# Reading the interface between a minibinder and a flavin reductase

The target is a flavin reductase from Thermoprotei, or possibly one domain of it. The binder is a helical protein of 75 residues.

Target sequence: MELADIFRDVMRRYPTGVTVVTSYLEGAPSGLTVNSFTSISIKPPTIGVFITTGSTGYRAIRSTGLYAVNILKHDQDWIAKRFSLDPPGKRFIDLRWFRSRVLGLPVISDSLAYIEAKVVSEIDIADHTLFVGEVVSAEILNDAEPLVYHMRTYKKV

Starting binder: MRKFDFDEVLYDLVEWFDEKYGPLSKGQREKLAEYVEYYLKDTEENGGDNSYEAFMERLEDDAKDLVDSPEFLFQ

The site on the target includes strand residues such as Ile51, Thr52 and His128, along with Tyr149 and Tyr154. Around them lie a target helix bearing Arg8, Met11 and Arg12, and a stretch from Lys81 to Arg91 that mixes charged and nonpolar side chains.

Every structure and every effect on binding described here is a computational prediction, and none is measured. Each mutant is built on the current lead, the best design so far. Substitutions are always in the binder, and target residues are labelled as such.

## 1. Tyrosine 21 to phenylalanine

With tyrosine 21 changed to phenylalanine, the predicted interface is likely better than that of the starting design. Both rings sit in helix 1 and rest against target Thr52 and Asp127, so the contacts do not explain the gain. Perhaps the hydroxyl costs energy to strip of water and earns nothing back. This mutant becomes the current lead.

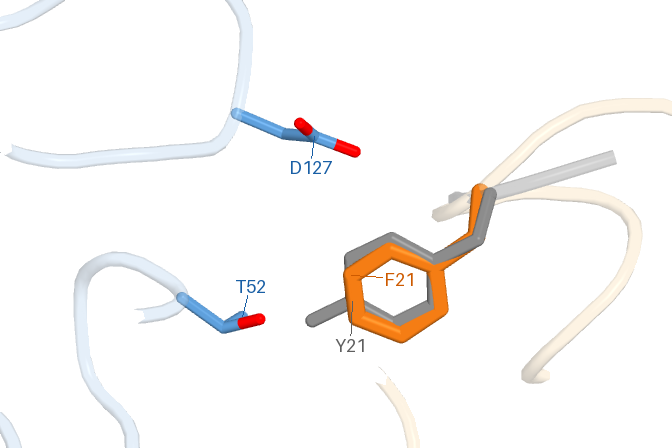
Tyrosine 21 to phenylalanine beside target Thr52 and Asp127, with the old side chain gray, the new one orange and target residues blue. In every panel, a dashed line is a polar contact in that particular model; only those that persist from model to model count as bonds in the text.

## 2. Phenylalanine 21 to tryptophan, aspartate 62 to glutamate, proline 70 to valine

Modeling suggests that these substitutions greatly loosen binding relative to the current lead, and they are dropped. The mutant cannot be placed reliably on the target. In the lead, Phe21 meets target Thr52 and Asp127, Asp62 of helix 3 meets target Pro88, and Pro70 in the tail nestles among target Thr33, Asn35, Tyr149 and Tyr154. Losing proline's rigid ring could unsettle the tail, but either enlarged side chain could also be responsible.

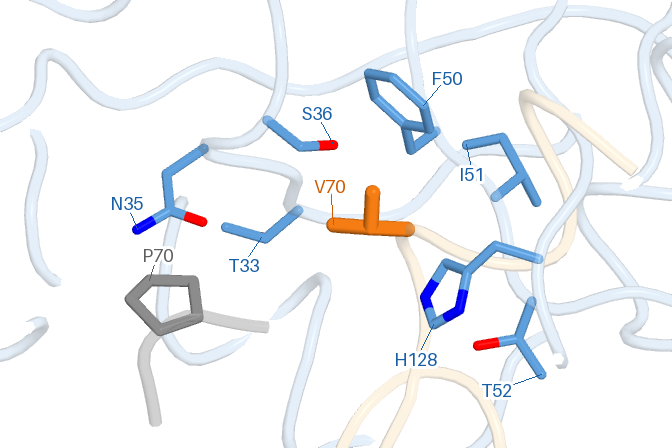
Proline 70 to valine, laid onto the earlier design's pose, near target Thr33, Asn35 and Phe50.

## 3. Serine 25 to threonine, valine 36 to alanine, glutamine 75 to alanine

The computed effect of this trio on binding is about nil, so the lead stays. Threonine keeps serine's loop contact with target Arg8, and position 36 in helix 2 has no consistent partner either way. Ala75 retains a backbone hydrogen bond to target Arg12 but gives up glutamine's links to target Tyr149 and Arg152. Those links may be dispensable, or offset by new packing elsewhere, such as binder Leu66 against target Leu85.

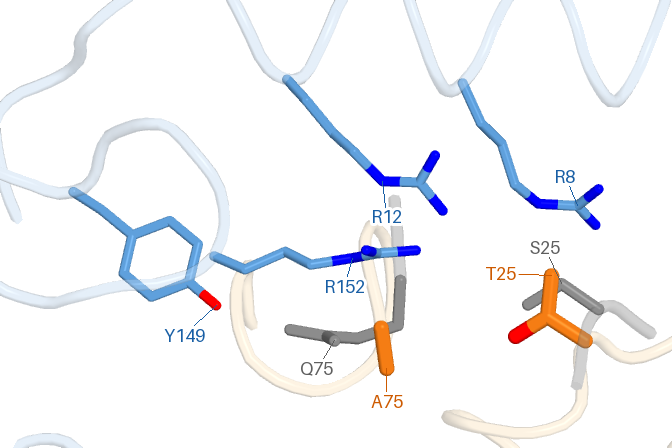
Glutamine 75 to alanine and serine 25 to threonine, with target Arg8, Arg12, Tyr149 and Arg152.

## 4. Proline 23 to glutamate, aspartate 42 to tryptophan, aspartate 68 to isoleucine

Predicted affinity declines sharply for this mutant, which is discarded. No dependable bound arrangement emerges. In the lead, the Pro23 backbone hydrogen-bonds to target Arg8, Asp42 in helix 2 forms a salt bridge with target Lys90, and Asp68 in helix 3 hydrogen-bonds to target Thr52 and His128. An isoleucine side chain cannot make such bonds, which makes it a suspect, though the three effects are not separated.

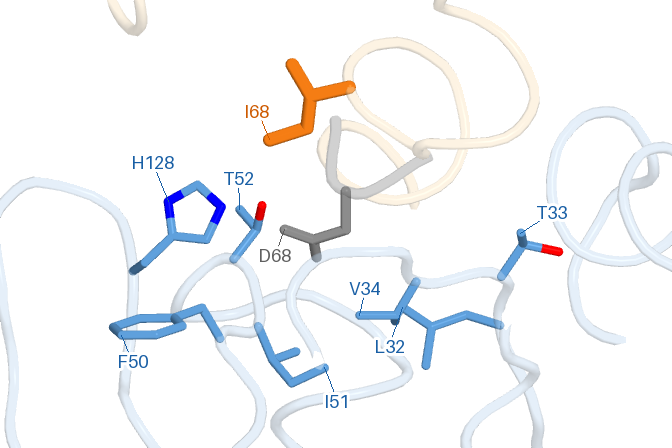
Aspartate 68 to isoleucine, laid onto the earlier design's pose, near target Ile51, Thr52 and His128.

## 5. Valine 67 to serine

Changing valine 67 to serine gives a predicted interface that is likely far worse than the current lead's. Valine, in helix 3, only grazes target Thr52 and His128. Serine gains a hydrogen bond to that threonine, while binder Asp65 loses one to target Ser55. A new hydrogen bond need not repay the removal of a nonpolar group, and serine may also support the helix less well. Valine stays.

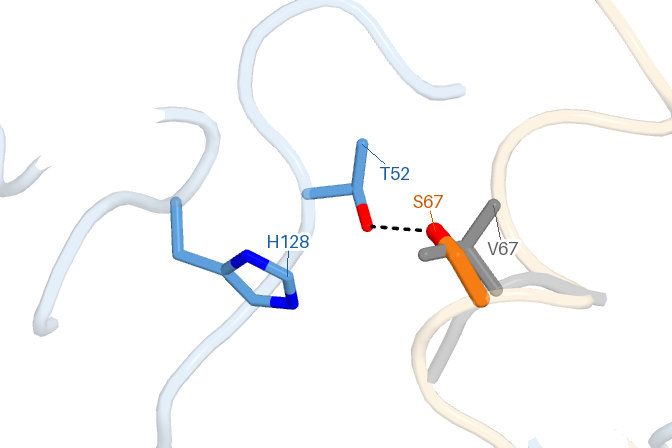
Valine 67 to serine beside target Thr52 and His128.

## 6. Tyrosine 35 to phenylalanine, lysine 64 to glutamate

The modeled complex suggests that this pair loosens binding, and neither substitution is kept. Position 35 in helix 2 still lies against target Leu85, and position 64 in helix 3 against target Ser55. However, binder Asp65 loses its bond to target Ser55, and binder Glu71 leaves target Leu85. The cost could come from the missing hydroxyl or from adding negative charge to an already acidic helix.

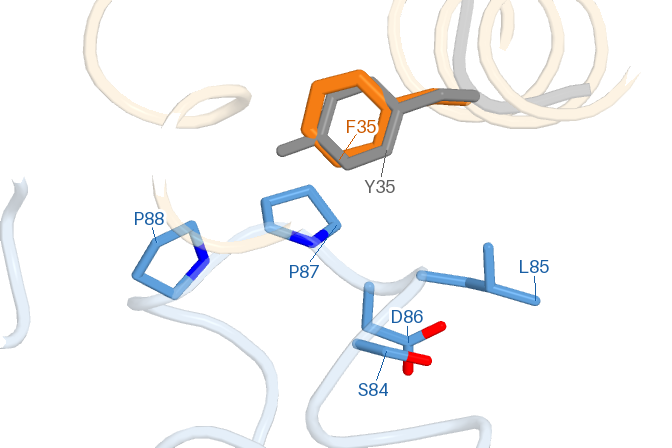
Tyrosine 35 to phenylalanine beside target Ser84 through Pro88.

## 7. Phenylalanine 21 to lysine

Phenylalanine 21 to lysine has essentially no computed effect on binding, so phenylalanine remains. Ring packing against target Thr52 and Asp127 gives way to a salt bridge with that aspartate, while binder Asp65 loses hydrogen bonds to target Ser55 and Gly57. The charge pair plausibly makes up for what is lost, letting very different side chains serve about equally.

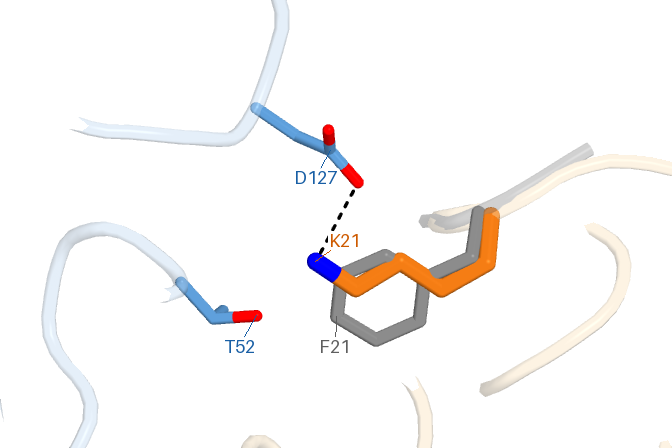
Phenylalanine 21 to lysine beside target Thr52 and Asp127.

## 8. Proline 23 to phenylalanine

With proline 23 changed to phenylalanine, predicted affinity declines, and proline is retained. Both residues hydrogen-bond to target Arg8 through the backbone, so the contacts offer no explanation. Proline restricts backbone motion and may hold this loop in a useful shape.

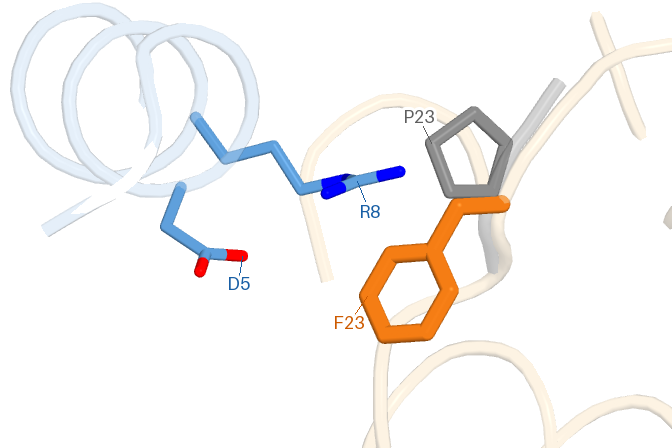
Proline 23 to phenylalanine near target Asp5 and Arg8.

## 9. Tyrosine 35 to phenylalanine, glutamine 75 to phenylalanine

The interface predicted for this pair is likely much poorer than that of the current lead, which stands. Phe35 only brushes target Leu85. Phe75 finds no stable partner, losing glutamine's bonds to target Arg12, Tyr149 and Arg152, and binder Phe74 slips off target Arg8. Alanine keeps the target Arg12 bond in mutant 3, so a bulky ring may displace the tail. Yet Phe35 also appears in the weakened mutant 6 and may share the blame.

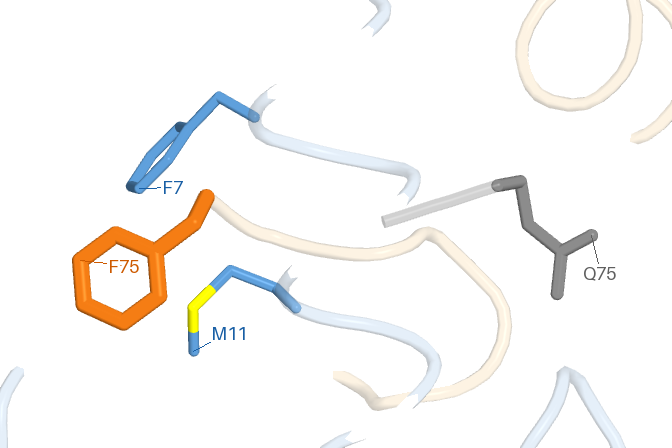
Glutamine 75 to phenylalanine, with the old binder laid onto the new pose, near target Phe7 and Met11.

## 10. Tyrosine 35 to leucine, aspartate 65 to histidine

Modeling suggests that these substitutions loosen binding severely, and both are rejected. The mutant's position on the target is uncertain. In the lead, Asp65 of helix 3 touches target Leu32, hydrogen-bonds to target Ser55 and the Gly57 backbone, and pairs with target Arg91. Histidine is larger and lacks the negative charge, so it probably fits poorly. Leucine may also be a poor stand-in for Tyr35 against target Leu85.

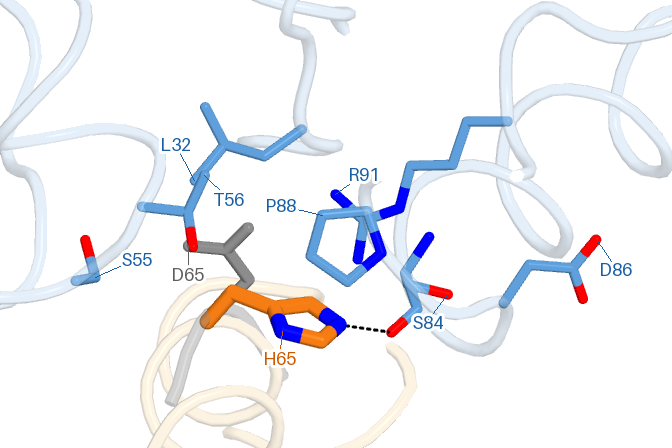
Aspartate 65 to histidine among target Leu32, Ser55 and Arg91.

## 11. Glutamate 71 to lysine

The computed effect of glutamate 71 to lysine is strongly unfavorable, so glutamate stays. In the lead, this tail residue lies against target Leu85 and Tyr154 and hydrogen-bonds to the tyrosine. With lysine, no convincing complex is predicted. Its side chain cannot accept a hydrogen bond, and its positive charge may be repelled by nearby target Lys81.

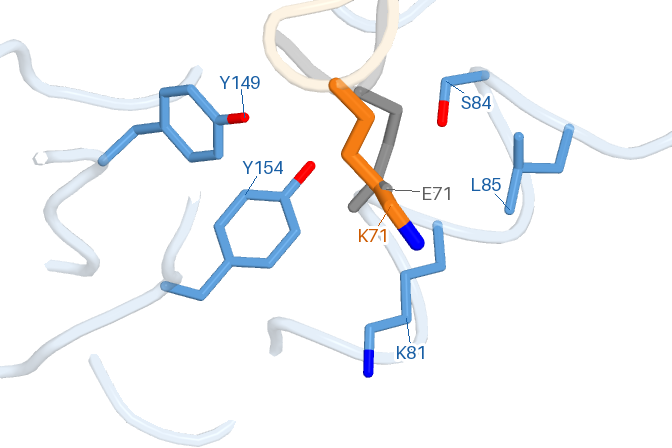
Glutamate 71 to lysine near target Lys81, Leu85 and Tyr154.

## 12. Aspartate 68 to glutamine

For aspartate 68 to glutamine, predicted affinity falls steeply, and the lead is unchanged. Glutamine still hydrogen-bonds to target Thr52, but it loses the packing against target Ile51 and touches target His128 without bonding to it. Nearby, binder Asp65 and Ser69 lose hydrogen bonds too. This single substitution suggests that the spot needs a short, charged acceptor, consistent with mutant 4.

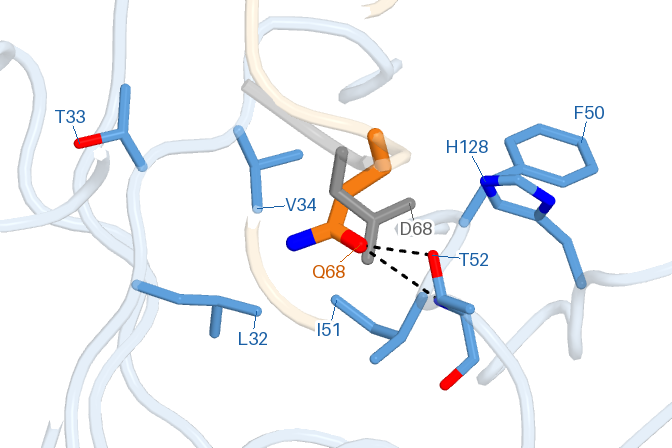
Aspartate 68 to glutamine beside target Ile51, Thr52 and His128.

## 13. Lysine 64 to methionine, leucine 73 to lysine

This pair yields a predicted interface that is likely better than the current lead's, and both substitutions are carried forward. Methionine lies against target Ser55 as lysine does. In the tail, Leu73 skims target Asn35, and Lys73 skims target Ser36 as well. Binder Lys31 gains contact with target Leu85. An uncharged chain may pack more comfortably at 64, and lysine may suit a lightly engaged loop position, but neither is tested alone.

Binder Asp65 again loses its hydrogen bond to target Ser55, so that loss is unlikely to explain the earlier setbacks by itself.

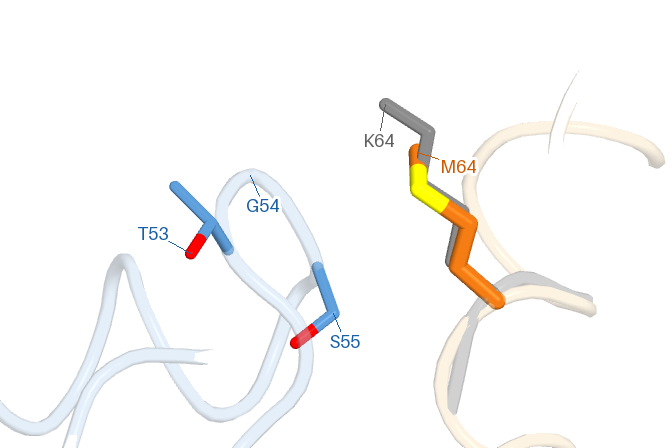
Lysine 64 to methionine beside target Thr53, Gly54 and Ser55.

## 14. Tyrosine 38 to asparagine, aspartate 42 to tyrosine, glutamine 75 to alanine

The modeled complex suggests that this combination tightens binding, and it becomes the current lead. In helix 2, Tyr38's packing against target Asp86 and Pro87 is replaced by hydrogen bonds from Asn38 to target Asp86 and the Leu85 backbone. One turn along, Tyr42 spreads across target Pro87, Gly89 and Lys90, where aspartate reaches only the lysine. Ala75 again keeps just the backbone bond to target Arg12.

Since Ala75 also occurs in the neutral mutant 3, the helix 2 pair is the likelier source of the gain, though it is not isolated. An amide suits the target's polar groups, and a flat ring suits its proline and glycine.

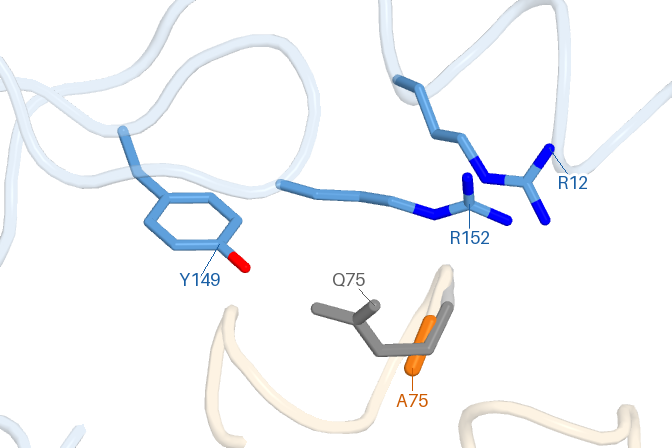
Glutamine 75 to alanine with target Arg12, Tyr149 and Arg152.

## 15. Lysine 26 to glutamate, valine 67 to methionine

These substitutions have a roughly neutral computed effect and are not adopted. Position 26 in helix 2 makes no lasting target contact with either charge. Methionine, like valine, only grazes target Thr52 and His128. Set beside mutant 5, this suggests that nonpolar character matters more than exact shape at position 67.

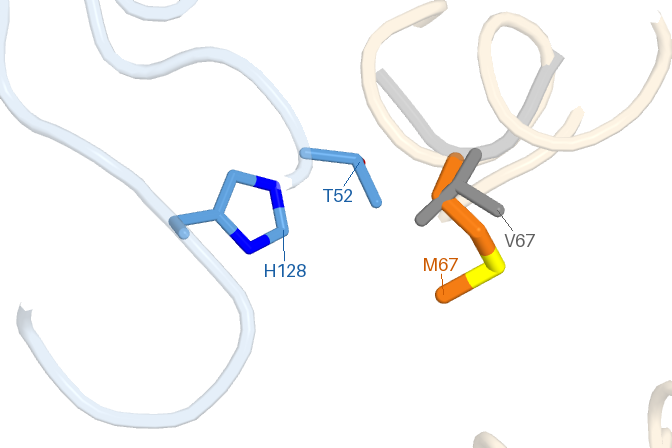
Valine 67 to methionine beside target Thr52 and His128.

## 16. Glutamine 28 to alanine, aspartate 65 to leucine, glutamate 71 to glutamine

Predicted affinity drops sharply for this trio, which is set aside. The mutant has no trustworthy docked structure. Alanine cannot reproduce the hydrogen bond from Gln28 in helix 2 to target Arg8, leucine cannot form a salt bridge with target Arg91, and glutamine removes the charge beside target Lys81 and Tyr154. The result fits mutants 10 and 11 without showing which loss matters most.

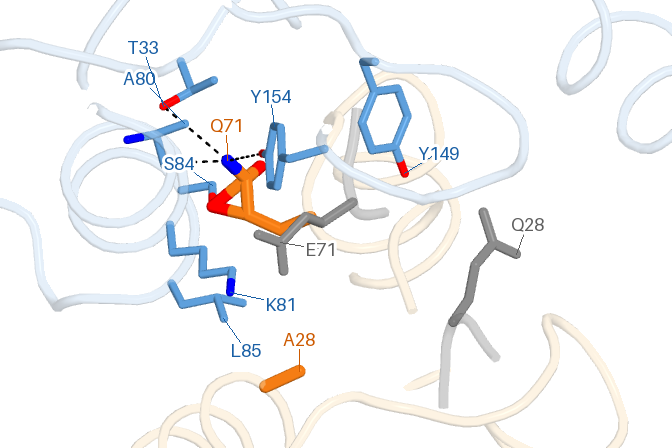
Glutamate 71 to glutamine and glutamine 28 to alanine, with target Lys81, Leu85 and Tyr154.

## 17. Aspartate 61 to isoleucine, phenylalanine 74 to tyrosine

The predicted interface for this pair is likely on a par with that of the current lead, which is kept. Asp61 in helix 3 lightly contacts target Thr56 and Arg59, and isoleucine adds only glancing contact with target Gly54 and Ser55. In the tail, Tyr74 preserves phenylalanine's packing against target Arg8 and Met11 and its backbone bond to target Arg12.

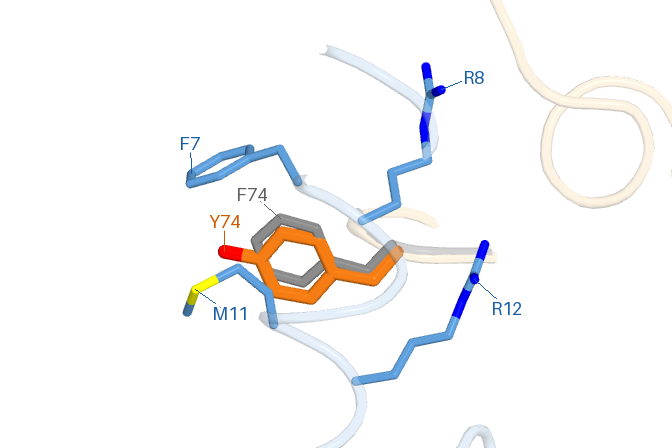
Phenylalanine 74 to tyrosine beside target Phe7, Arg8, Met11 and Arg12.

## 18. Phenylalanine 74 to tyrosine

The modeled complex suggests that phenylalanine 74 to tyrosine alone leaves binding about unchanged, so phenylalanine stays. Contacts with target Arg8, Met11 and Arg12 persist, and the hydroxyl gains no partner. This also implies that the isoleucine in mutant 17 is close to neutral.

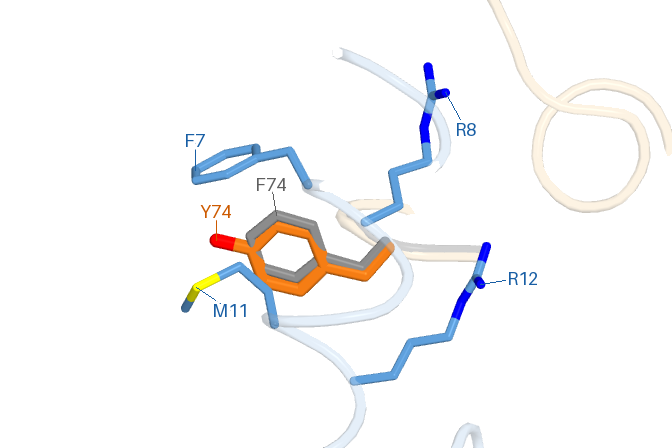
Phenylalanine 74 to tyrosine as a single substitution, with target Phe7, Arg8, Met11 and Arg12.

## The resulting design and what the target wants

The best design is mutant 14, which differs from the start by Phe21, Asn38, Tyr42, Met64, Lys73 and Ala75. Its interface is confidently modeled and is predicted to be far better than the starting one.

Final binder: MRKFDFDEVLYDLVEWFDEKFGPLSKGQREKLAEYVENYLKYTEENGGDNSYEAFMERLEDDAMDLVDSPEFKFA

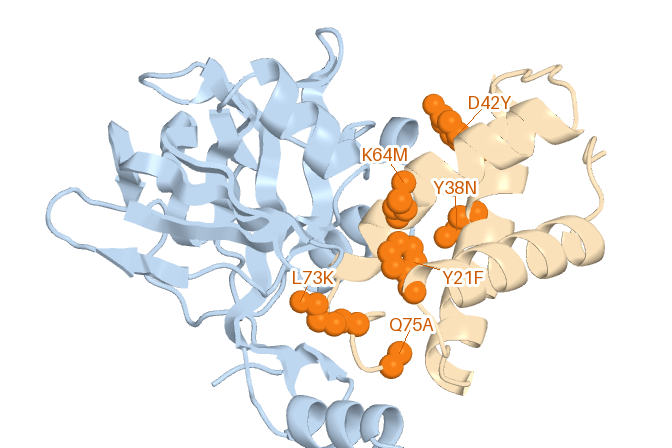
The whole final complex, with the target pale blue, the binder pale orange and side chains that differ from the start as orange spheres.

The predictions favor acidic anchors in helix 3 and the tail. The clearest are Asp68, against target Thr52 and His128, and Glu71, beside target Lys81 and Tyr154. Asp65, paired with target Arg91, probably belongs with them, although it is only changed alongside other residues.

Around these anchors, the favored design puts Tyr35 on target Leu85, a small hydrogen-bonding residue at 38 together with a ring at 42, and methionine at 64 together with lysine at 73. Position 67 does best when nonpolar, and position 23 as proline. Phenylalanine and lysine serve about equally at 21, as do phenylalanine and tyrosine at 74.

The predictions argue against replacing the acidic anchors or placing serine at 67. On less direct evidence, they also discourage removing Pro70 or the Tyr35 hydroxyl, and ending the tail with a bulky ring where alanine suffices.